# Antibody Fv variants against the YafL NlpC/P60 domain

A phenylalanine sits in a loop just past a short helix, with leucines, alanines and polar side chains nearby. This site belongs to the NlpC/P60 domain of YafL, a probable endopeptidase from Escherichia coli.

Target sequence: HNITEVAIHRLEQQLGKPYVWGGTRPDKGFDCSGLVFYAYNKILEAKLPRTANEMYHYRRATIVANNDLRRGDLLFFHIHSREIADHMGVYLGDGQFIESPRTGETIRISRLAEPFWQDHFLGARRIL

Starting Fv: VH: QITLKESGPTLVKPTQTLTLTCTVSGFSDFNYSVHWIRQPPGKALEWLGVIYLYALIYYNAAFMSRLTITKDNSKNQVVLTMNNMDPVDTATYYCARKERGIKNFAYWGQGTLVTVSS VL: DIQMTQSPSSLSASVGDRVTITCKASQDVREILAWYQQKPGKAPKLLIYDATNRYTGVPDRFSGSGYGTDFTFTISSLQPEDIATYFCQQHYSNPRTFGQGTKLEIK

Folding the sequences together gives this model.
């Protein structure tokens, strides 16, 4: 066991909970970065910033090299912006990631190879 | 400007393995995805598969048992390997890419006709 | 897999005519559909993306419409250089799938 599996366990406990704009709490729900903020900041020595774009540009995070994607890596997307990371999730391995998608939906596992995700994919960062 | 070019044999015998190389030129593309698509003579285009950033791969289930796609970043090449070729696999083979911000195939290679016969 | 069915399979029209081709998806693909032109011996050329948007350099006579499962491609005034096969393609889900094509001829 390592800190990566602890973080992923905390994320998986939130499956099925609602997306809530600005949310960071299990009892109310999470936005995309709020889910990661909650799961990771209990474990990390240095606290992640609050927003997806701040996490994407976070200096303490390592840019993940081609072919080196691992469980616990943060995945970033530009859904509504051409340049700003406005969505994110956490890679689970085997082409899967966990994410809090949008209002009216719940935290779920999605597949990174799906065209929607690939069309919006910015890249990955490693903090753990 | 981005260009793609397919290279490899134009004639293979049944049961042989086809290997095609897609060479990508141009430096404005930050997305590593390369798709393989084929067109049997007079028929519809068939999507074979894709290799994405971080070497994530998706194969069309109809071909996945015979199909391997690999990437050589040092040469800007993507390689298609298809085992156990059959005359029904005779087709023009294309590699293709999307343009940044456009979801569809804006860039296509010229295509290479591969004939499978004895 | 999402099946793409085009209609008609072939079409003959005069210069200046309005040409309409339809494409039906077996499942909802939202607006995530493209139209291509392919001339004999050539690779396909992207004309329309996201159902309605003309790709760079594509003349105004080419247009697309639709959402969900029913899509239409229109050439408002046919030109001699528009002789080609036209086909739709969804990229909403893998595997990406193509219509069987519509062969357009000038009479």
């Amino acid at each position: 066991h390592n800190i990566t599996e602890v973080a992923i366990h905390r994320l998986e406990q939130q499956l099925g909970k609602p997306y809530v704009w600005g949310g960071t709490r299990p009892d109310k729900g999470f936005d995309c970065s709020g889910l990661v903020f909650y799961a990771y900041n209990k474990i990390l020595e240095a606290k992640l910033p609050r927003t997806a774009n701040e996490m994407y540009h976070y200096r303490r995070a390592t840019i993940v090299a081609n072919n080196d994607l691992r469980r616990g890596d943060l995945l970033f997307f530009h859904i509504h912006s051409r340049e700003i990371a406005d969505h994110m999730g956490v890679y689970l391995g085997d082409g899967q990631f966990i994410e809090s998608p949008r209002t009216g939906e719940t935290i779920r596992i999605s597949r990174l190879a799906e065209p929607f995700w690939q069309d919006h994919f910015l890249g990955a960062r490693r903090i753990l | 400007q981005i260009t793609l070019k397919e290279s490899g044999p134009t004639l293979v015998k049944p049961t042989q393995t086809l290997t095609l190389t897609c060479t990508v030129s141009g430096f404005s593309d930050f997305n590593y995805s390369v798709h393989w698509i084929r067109q049997p003579p007079g028929k519809a285009l068939e999507w074979l598969g894709v290799i994405y950033l971080y070497a994530l791969i998706y194969y069309n289930a109809a071909f996945m048992s015979r199909l391997t796609i690999t990437k050589d970043n040092s040469k800007n090449q993507v390689v298609l390997t298809m085992n156990n070729m059959d005359p029904v696999d005779t087709a023009t083979y294309y590699c293709a890419r999307k343009e940044r911000g456009i979801k569809n195939f804006a860039y296509w290679g010229q295509g290479t006709l591969v004939t499978v016969s004895s | 897999d999402i099946q793409m069915t085009q209609s008609p399979s072939s079409l003959s029209a005069s210069v200046g005519d309005r040409v309409t081709i339809t494409c039906k998806a077996s499942q909802d693909v939202r607006e995530i559909l493209a139209w291509y032109q392919q001339k004999p011996g050539k690779a396909p050329k992207l004309l329309i993306y996201d159902a309605t948007n003309r790709y760079t350099g594509v003349p105004d006579r080419f247009s697309g419409s639709g959402y969900g499962t029913d899509f239409t491609f229109t050439i408002s005034s046919l030109q001699p250089e528009d002789i080609a096969t036209y086909f739709c393609q969804q990229h909403y889900s893998n595997p990406r799938t193509f219509g069987q094509g519509t062969k357009l001829e000038i009479k």

Structures and outcomes alike are computed, and no assay stands behind them. Binder residues carry HC (heavy chain) or LC (light chain), and unprefixed residues are the target's. Numbering is sequential along each chain. Each round modifies the incumbent, the best design so far, and is compared with it.

## Round 1: HC p.Tyr32Asn

Predicted binding with HC p.Tyr32Asn worsens sharply. This CDR-H1 tyrosine has no steady target contact, yet the asparagine variant cannot be placed reliably. The contacts do not explain the loss, though the ring may support the binder's own loops.

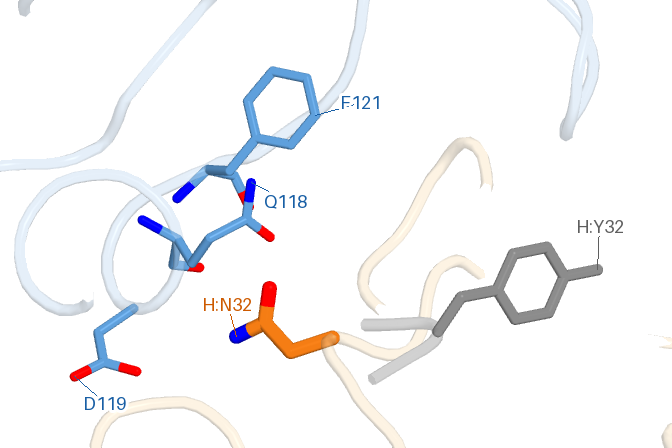
HC p.Tyr32Asn, with the old binder laid onto the new pose, shows the old side chain in gray, the new in orange, and target Gln118, Asp119 and Phe121 in blue. Throughout, dashed lines are the polar contacts of just the one model drawn; the text goes by what most predictions agree on, which may be fewer bonds.

## Round 2: HC p.Tyr54Leu/LC p.Asn94Leu

The HC p.Tyr54Leu/LC p.Asn94Leu variant's modelled engagement fades greatly. In CDR-H2, HC Tyr54 lies against Val64, Ala65, Asn66, Leu69, Phe121 and Ala124, hydrogen-bonding to the Val64 and Ala124 backbones. In CDR-L3, LC Asn94 bonds to the Ala113 backbone and touches Pro115. Leucine side chains cannot form such bonds, and no dependable pose emerges. Either substitution could be responsible.

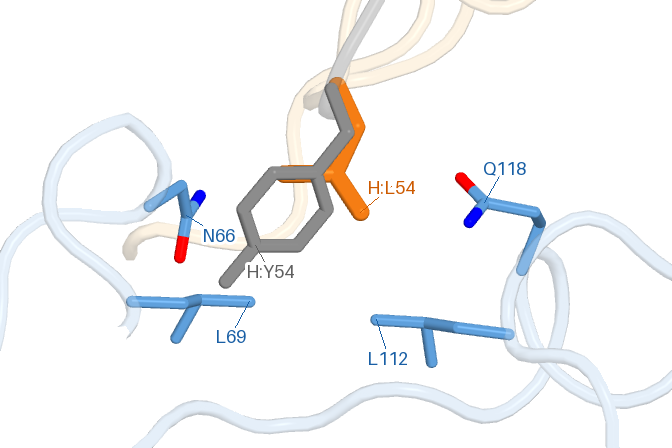
HC p.Tyr54Leu is overlaid on the new pose with Asn66, Leu69, Leu112 and Gln118.

## Round 3: HC p.Phe30Asn/HC p.Ile57Lys

HC p.Phe30Asn/HC p.Ile57Lys is expected to raise affinity. Neither position, in CDR-H1 and CDR-H2 respectively, steadily contacts the target before or after, but HC Leu56 gains contact with Ala113. Trading hydrophobic side chains for polar ones may act indirectly, through loop shape. Their contributions cannot be separated, and both enter the incumbent.

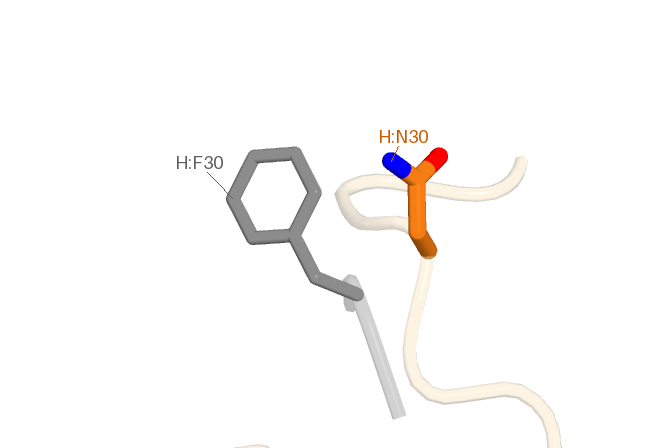
HC p.Phe30Asn has no target residue close enough to draw.

## Round 4: LC p.His91Ser

Computed binding after LC p.His91Ser is weaker. Histidine and serine both merely graze Pro115 from CDR-L3, while HC Tyr54 loses contact with Gly123. The larger histidine may help position the neighbouring loops, and it stays.

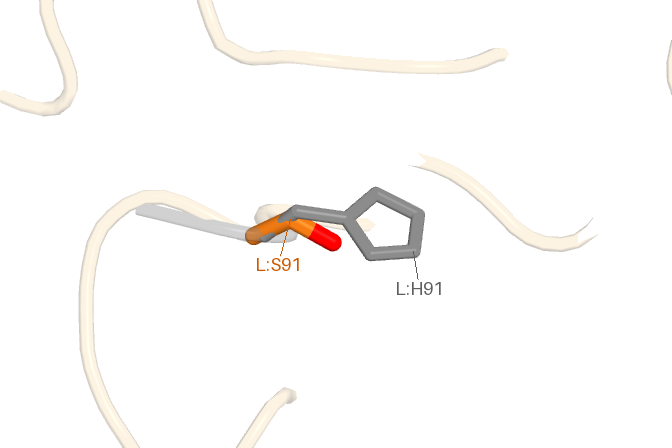
LC p.His91Ser appears with no target residue in drawing range.

## Round 5: HC p.Leu53Tyr/LC p.Tyr92Val

Against the incumbent, the predicted outcome for HC p.Leu53Tyr/LC p.Tyr92Val is a large loss. HC Leu53 in CDR-H2 rests on Phe121, whereas LC Tyr92 in CDR-L3 only brushes Pro115. The variant's placement is uncertain. A tyrosine might crowd Phe121, but the light-chain change could also matter.

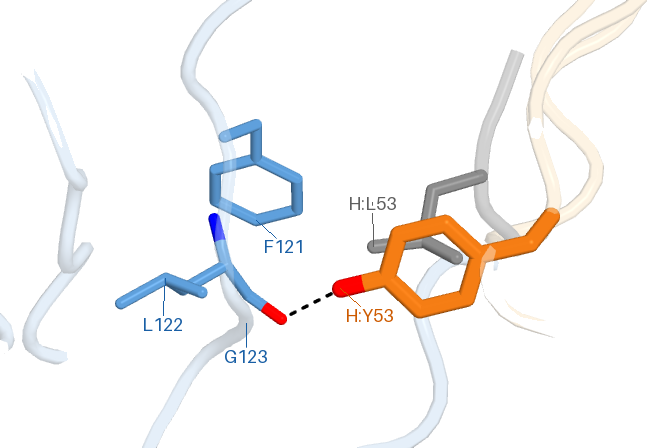
HC p.Leu53Tyr is overlaid on the new pose with Phe121, Leu122 and Gly123.

## Round 6: HC p.Leu56Asn

Modelled binding with HC p.Leu56Asn worsens greatly. This CDR-H2 leucine covers Leu112 and Ala113, and asparagine leaves no convincing complex. The two are similar in size, which suggests that this nonpolar patch is poorly served by an amide.

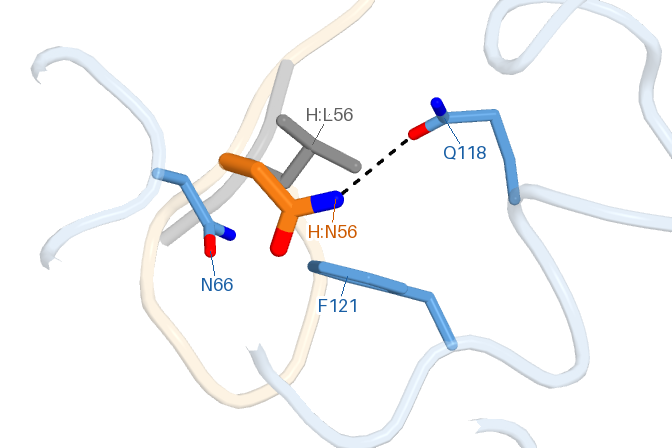
HC p.Leu56Asn is overlaid on the new pose with Asn66, Gln118 and Phe121.

## Round 7: HC p.Tyr52Phe

The HC p.Tyr52Phe variant's engagement is predicted to intensify. The CDR-H2 ring gives up its hydrogen bond to the Ala113 backbone, keeps its packing against Ala113 and Gln118, and adds Leu112. Elsewhere, HC Tyr54 loses Asn66 and HC Leu56 loses Ala113. Without the hydroxyl, the ring may settle better against the nonpolar patch, outweighing the lost bond. This variant becomes the incumbent.

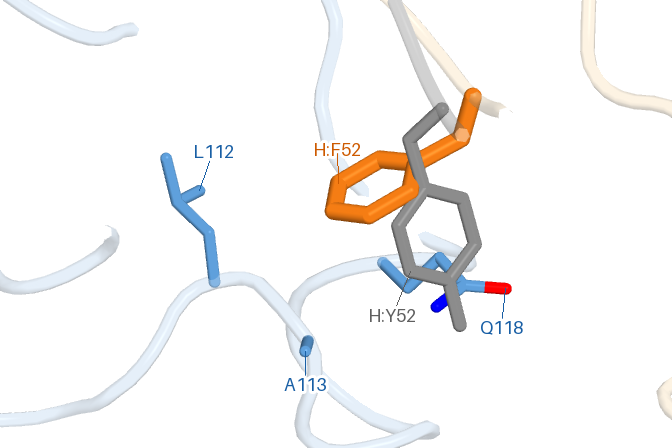
HC p.Tyr52Phe is shown with Leu112, Ala113 and Gln118.

## Round 8: HC p.Ala55Leu/HC p.Lys98Ser

HC p.Ala55Leu/HC p.Lys98Ser is expected to lower affinity steeply. HC Ala55 in CDR-H2 lightly touches Asn67, and HC Lys98 in CDR-H3 forms a salt bridge with Asp119. The variant has no reliable pose. Added bulk near Asn67, the missing positive charge, or both could account for this.

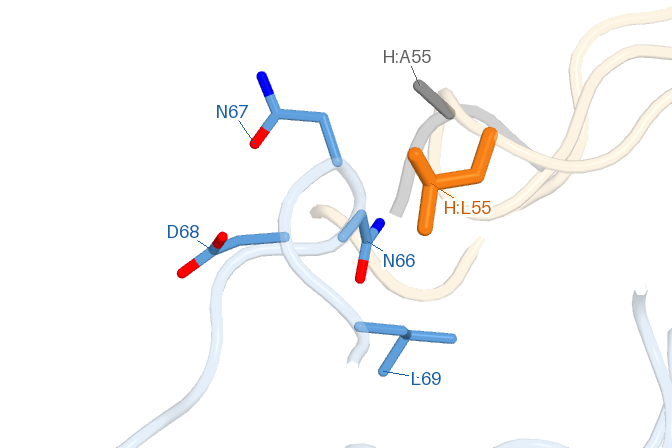
HC p.Ala55Leu is shown with Asn66, Asn67, Asp68 and Leu69.

## Round 9: HC p.Leu53Pro/HC p.Ala55Gln

Predicted binding after HC p.Leu53Pro/HC p.Ala55Gln is far weaker. The original residues meet Phe121 and skim Asn67 respectively, and their replacements cannot be placed with confidence. Proline restricts the backbone and glutamine needs more room than alanine, so either might distort CDR-H2.

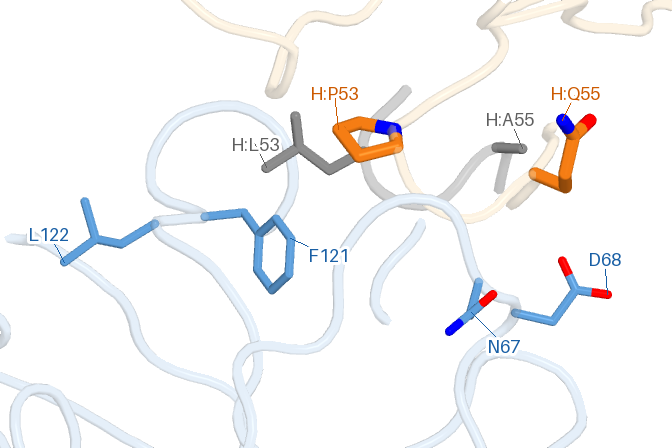
HC p.Leu53Pro/HC p.Ala55Gln is shown with Asn67, Asp68, Phe121 and Leu122.

## Round 10: HC p.Leu53Ile/HC p.Tyr54Leu

The computed outcome for HC p.Leu53Ile/HC p.Tyr54Leu is a heavy loss relative to the incumbent. Both original residues touch Phe121, and HC Tyr54 also spans the surface around Leu69 and bonds to the Ala124 backbone. No trustworthy pose remains. Isoleucine's branching near the backbone and the missing phenol are both plausible causes.

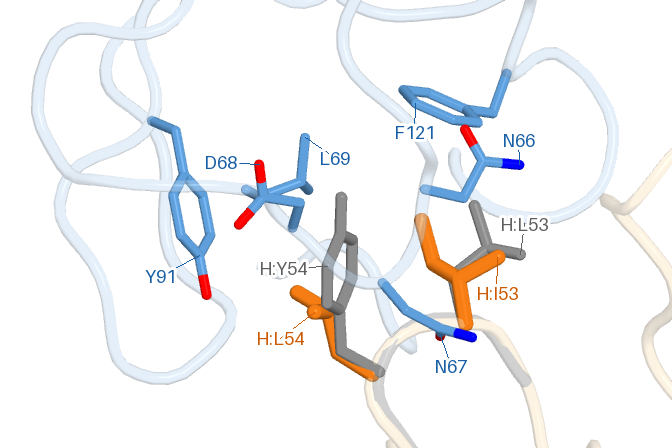
HC p.Leu53Ile/HC p.Tyr54Leu is overlaid on the new pose with Asn66, Leu69, Tyr91 and Phe121.

## Round 11: LC p.Arg96Thr

Predicted binding with LC p.Arg96Thr improves slightly. The CDR-L3 arginine touches Pro115 and hydrogen-bonds to Gln118, while threonine makes no steady contact. However, LC His91 now rests on Pro115, and the HC Asn30 backbone bonds to Asn66. The shorter side chain may allow a small reseating of the Fv. It joins the incumbent.

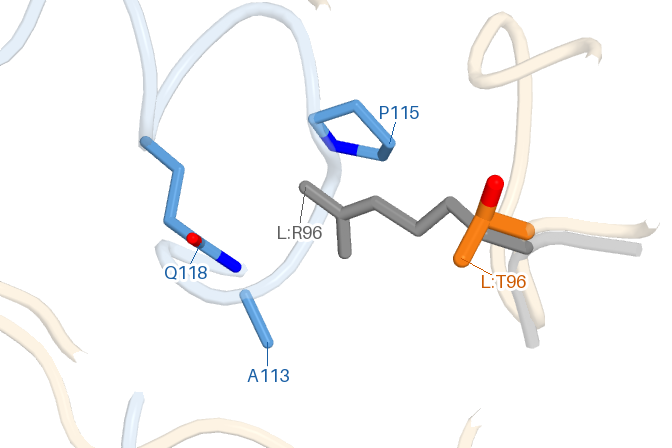
LC p.Arg96Thr is shown with Ala113, Pro115 and Gln118.

## Round 12: HC p.Leu53Val

The HC p.Leu53Val variant's modelled engagement fades severely. Leucine's contact with Phe121 gives way to an uncertain pose. Here the position changes alone, so hydrophobicity by itself appears insufficient: valine is shorter and branches earlier, and probably fits the phenyl ring less well.

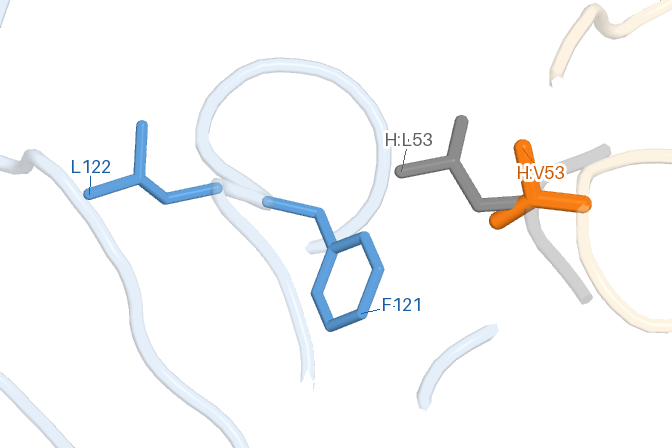
HC p.Leu53Val is shown with Phe121 and Leu122.

## Round 13: HC p.Tyr54Leu/LC p.Asn94Asp

HC p.Tyr54Leu/LC p.Asn94Asp is expected to lower affinity greatly. The incumbent's residues bond to the Ala124 and Ala113 backbones respectively, and the variant finds no dependable placement. Aspartate keeps asparagine's shape but lacks its side-chain hydrogen-bond donor. Its effect cannot be separated from that of losing the tyrosine.

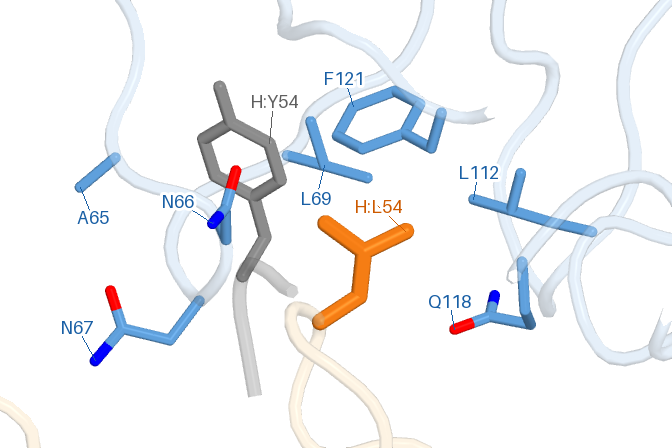
HC p.Tyr54Leu is shown with Ala65, Asn66, Leu69, Leu112 and Phe121.

## Round 14: HC p.Asn30Tyr

Computed binding after HC p.Asn30Tyr is slightly weaker. The backbone bond to Asn66 is exchanged for packing against His78 and Arg82 and a bond to the Arg82 backbone. HC Ser33 and HC Val50 gain Gln118 and HC Phe52 gains Phe121, but HC Asn31 leaves Asn66 and HC Ala55 leaves Asn67. The new contacts apparently do not quite repay those lost, and HC Asn30 stays.

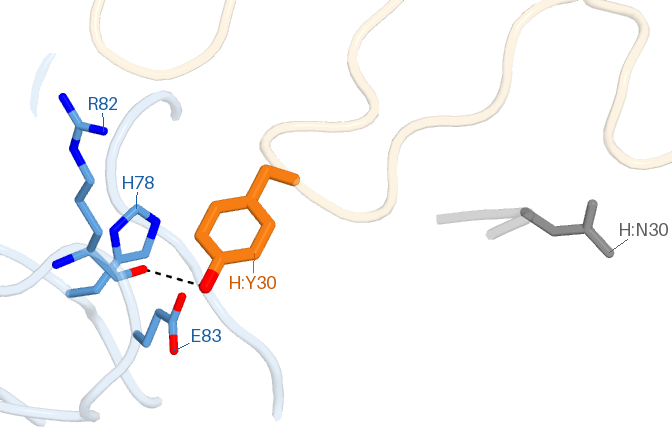
HC p.Asn30Tyr is overlaid on the new pose with His78, Arg82 and Glu83.

## Round 15: HC p.Lys103Pro

Against the incumbent, the predicted outcome for HC p.Lys103Pro is a wash. Either CDR-H3 residue only grazes Asp119, suggesting that this charge contributes little. HC Asn73 gains a hydrogen bond to Asn66 as HC Asn31 loses contact with it. The incumbent is unchanged.

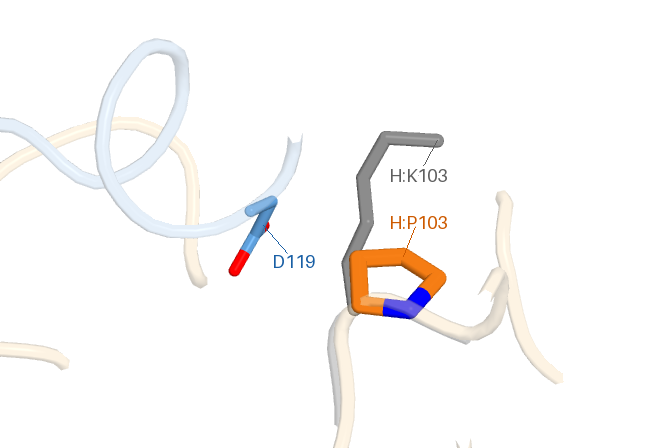
HC p.Lys103Pro is shown with Asp119.

## Round 16: HC p.Arg100Tyr

Modelled binding with HC p.Arg100Tyr worsens. The CDR-H3 arginine bonds to the Arg82 backbone. Tyrosine bonds to both the Ser81 and Arg82 backbones and lies against His78 and Arg82. HC Ser28 and HC Asp29 also engage Arg82, and HC Asn31 bonds to the Phe121 backbone. Yet HC Asn30 and HC Asn31 lose Asn66, and HC Ala55 loses Asn67. As in round 14, leaning toward Arg82 seems a poor trade.

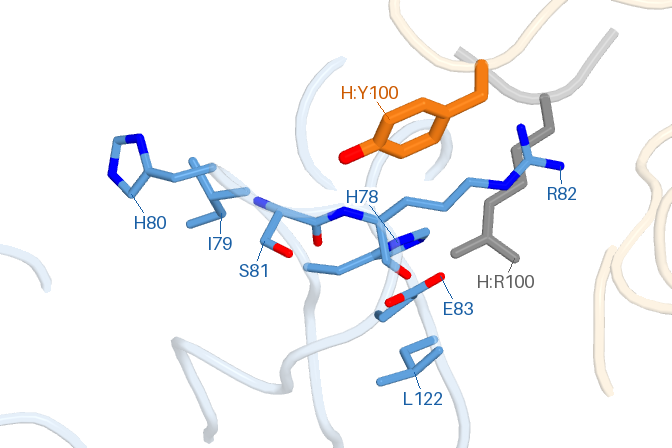
HC p.Arg100Tyr is shown with His78 through Glu83 and Leu122.

## Round 17: HC p.Tyr54Leu

The HC p.Tyr54Leu variant's engagement is predicted to fade drastically. Tyrosine covers Val64, Ala65, Leu69, Phe121, Gly123 and Ala124 and bonds to the Ala124 backbone. Leucine yields no reliable pose, probably for want of the broad ring, the hydroxyl or both. This substitution alone could explain rounds 2, 10 and 13, leaving its partners there unresolved.

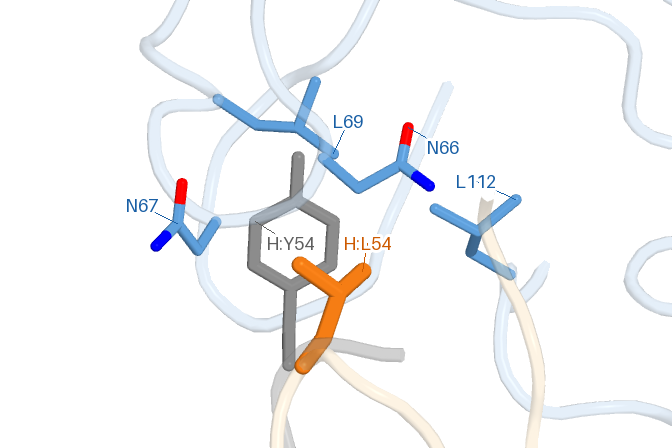
HC p.Tyr54Leu is overlaid on the new pose with Asn66, Asn67, Leu69 and Leu112.

## The best design and what the predictions favor

The round 11 variant ranks highest, with a confident predicted interface and far better computed binding than the start. It carries HC p.Phe30Asn/HC p.Tyr52Phe/HC p.Ile57Lys/LC p.Arg96Thr.

Final Fv: VH: QITLKESGPTLVKPTQTLTLTCTVSGFSDNNYSVHWIRQPPGKALEWLGVIFLYALKYYNAAFMSRLTITKDNSKNQVVLTMNNMDPVDTATYYCARKERGIKNFAYWGQGTLVTVSS VL: DIQMTQSPSSLSASVGDRVTITCKASQDVREILAWYQQKPGKAPKLLIYDATNRYTGVPDRFSGSGYGTDFTFTISSLQPEDIATYFCQQHYSNPTTFGQGTKLEIK

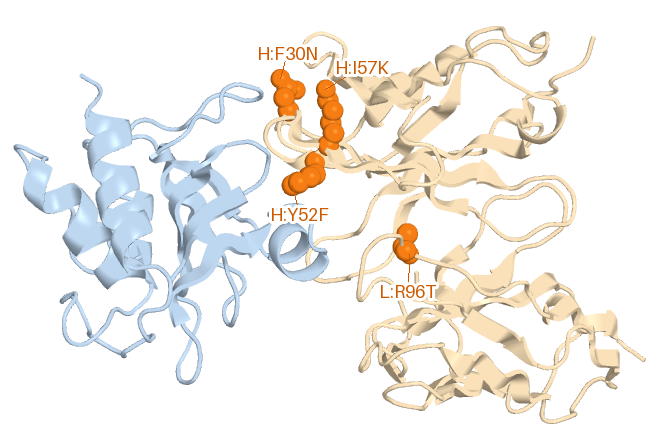
The whole final complex shows the target in pale blue, the binder in pale orange, and side chains that differ from the start as orange spheres.

The predictions favor an interface carried by CDR-H2: phenylalanine at HC 52 against Leu112, Ala113 and Gln118, leucine at HC 53 on Phe121, tyrosine at HC 54 reaching the Ala124 backbone, and a nonpolar leucine at HC 56 against Leu69 and Leu112. They also prefer HC Tyr32, HC Arg100 and LC His91 to the replacements tried. The small HC Ala55, the HC Lys98 salt bridge to Asp119 and the LC Asn94 bond to Ala113 are reasonable to keep, although none is tested alone.

They disfavor valine at HC 53, leucine at HC 54, asparagine at HC 56, and tyrosines that gain contacts around Arg82 at the expense of Asn66 and Asn67.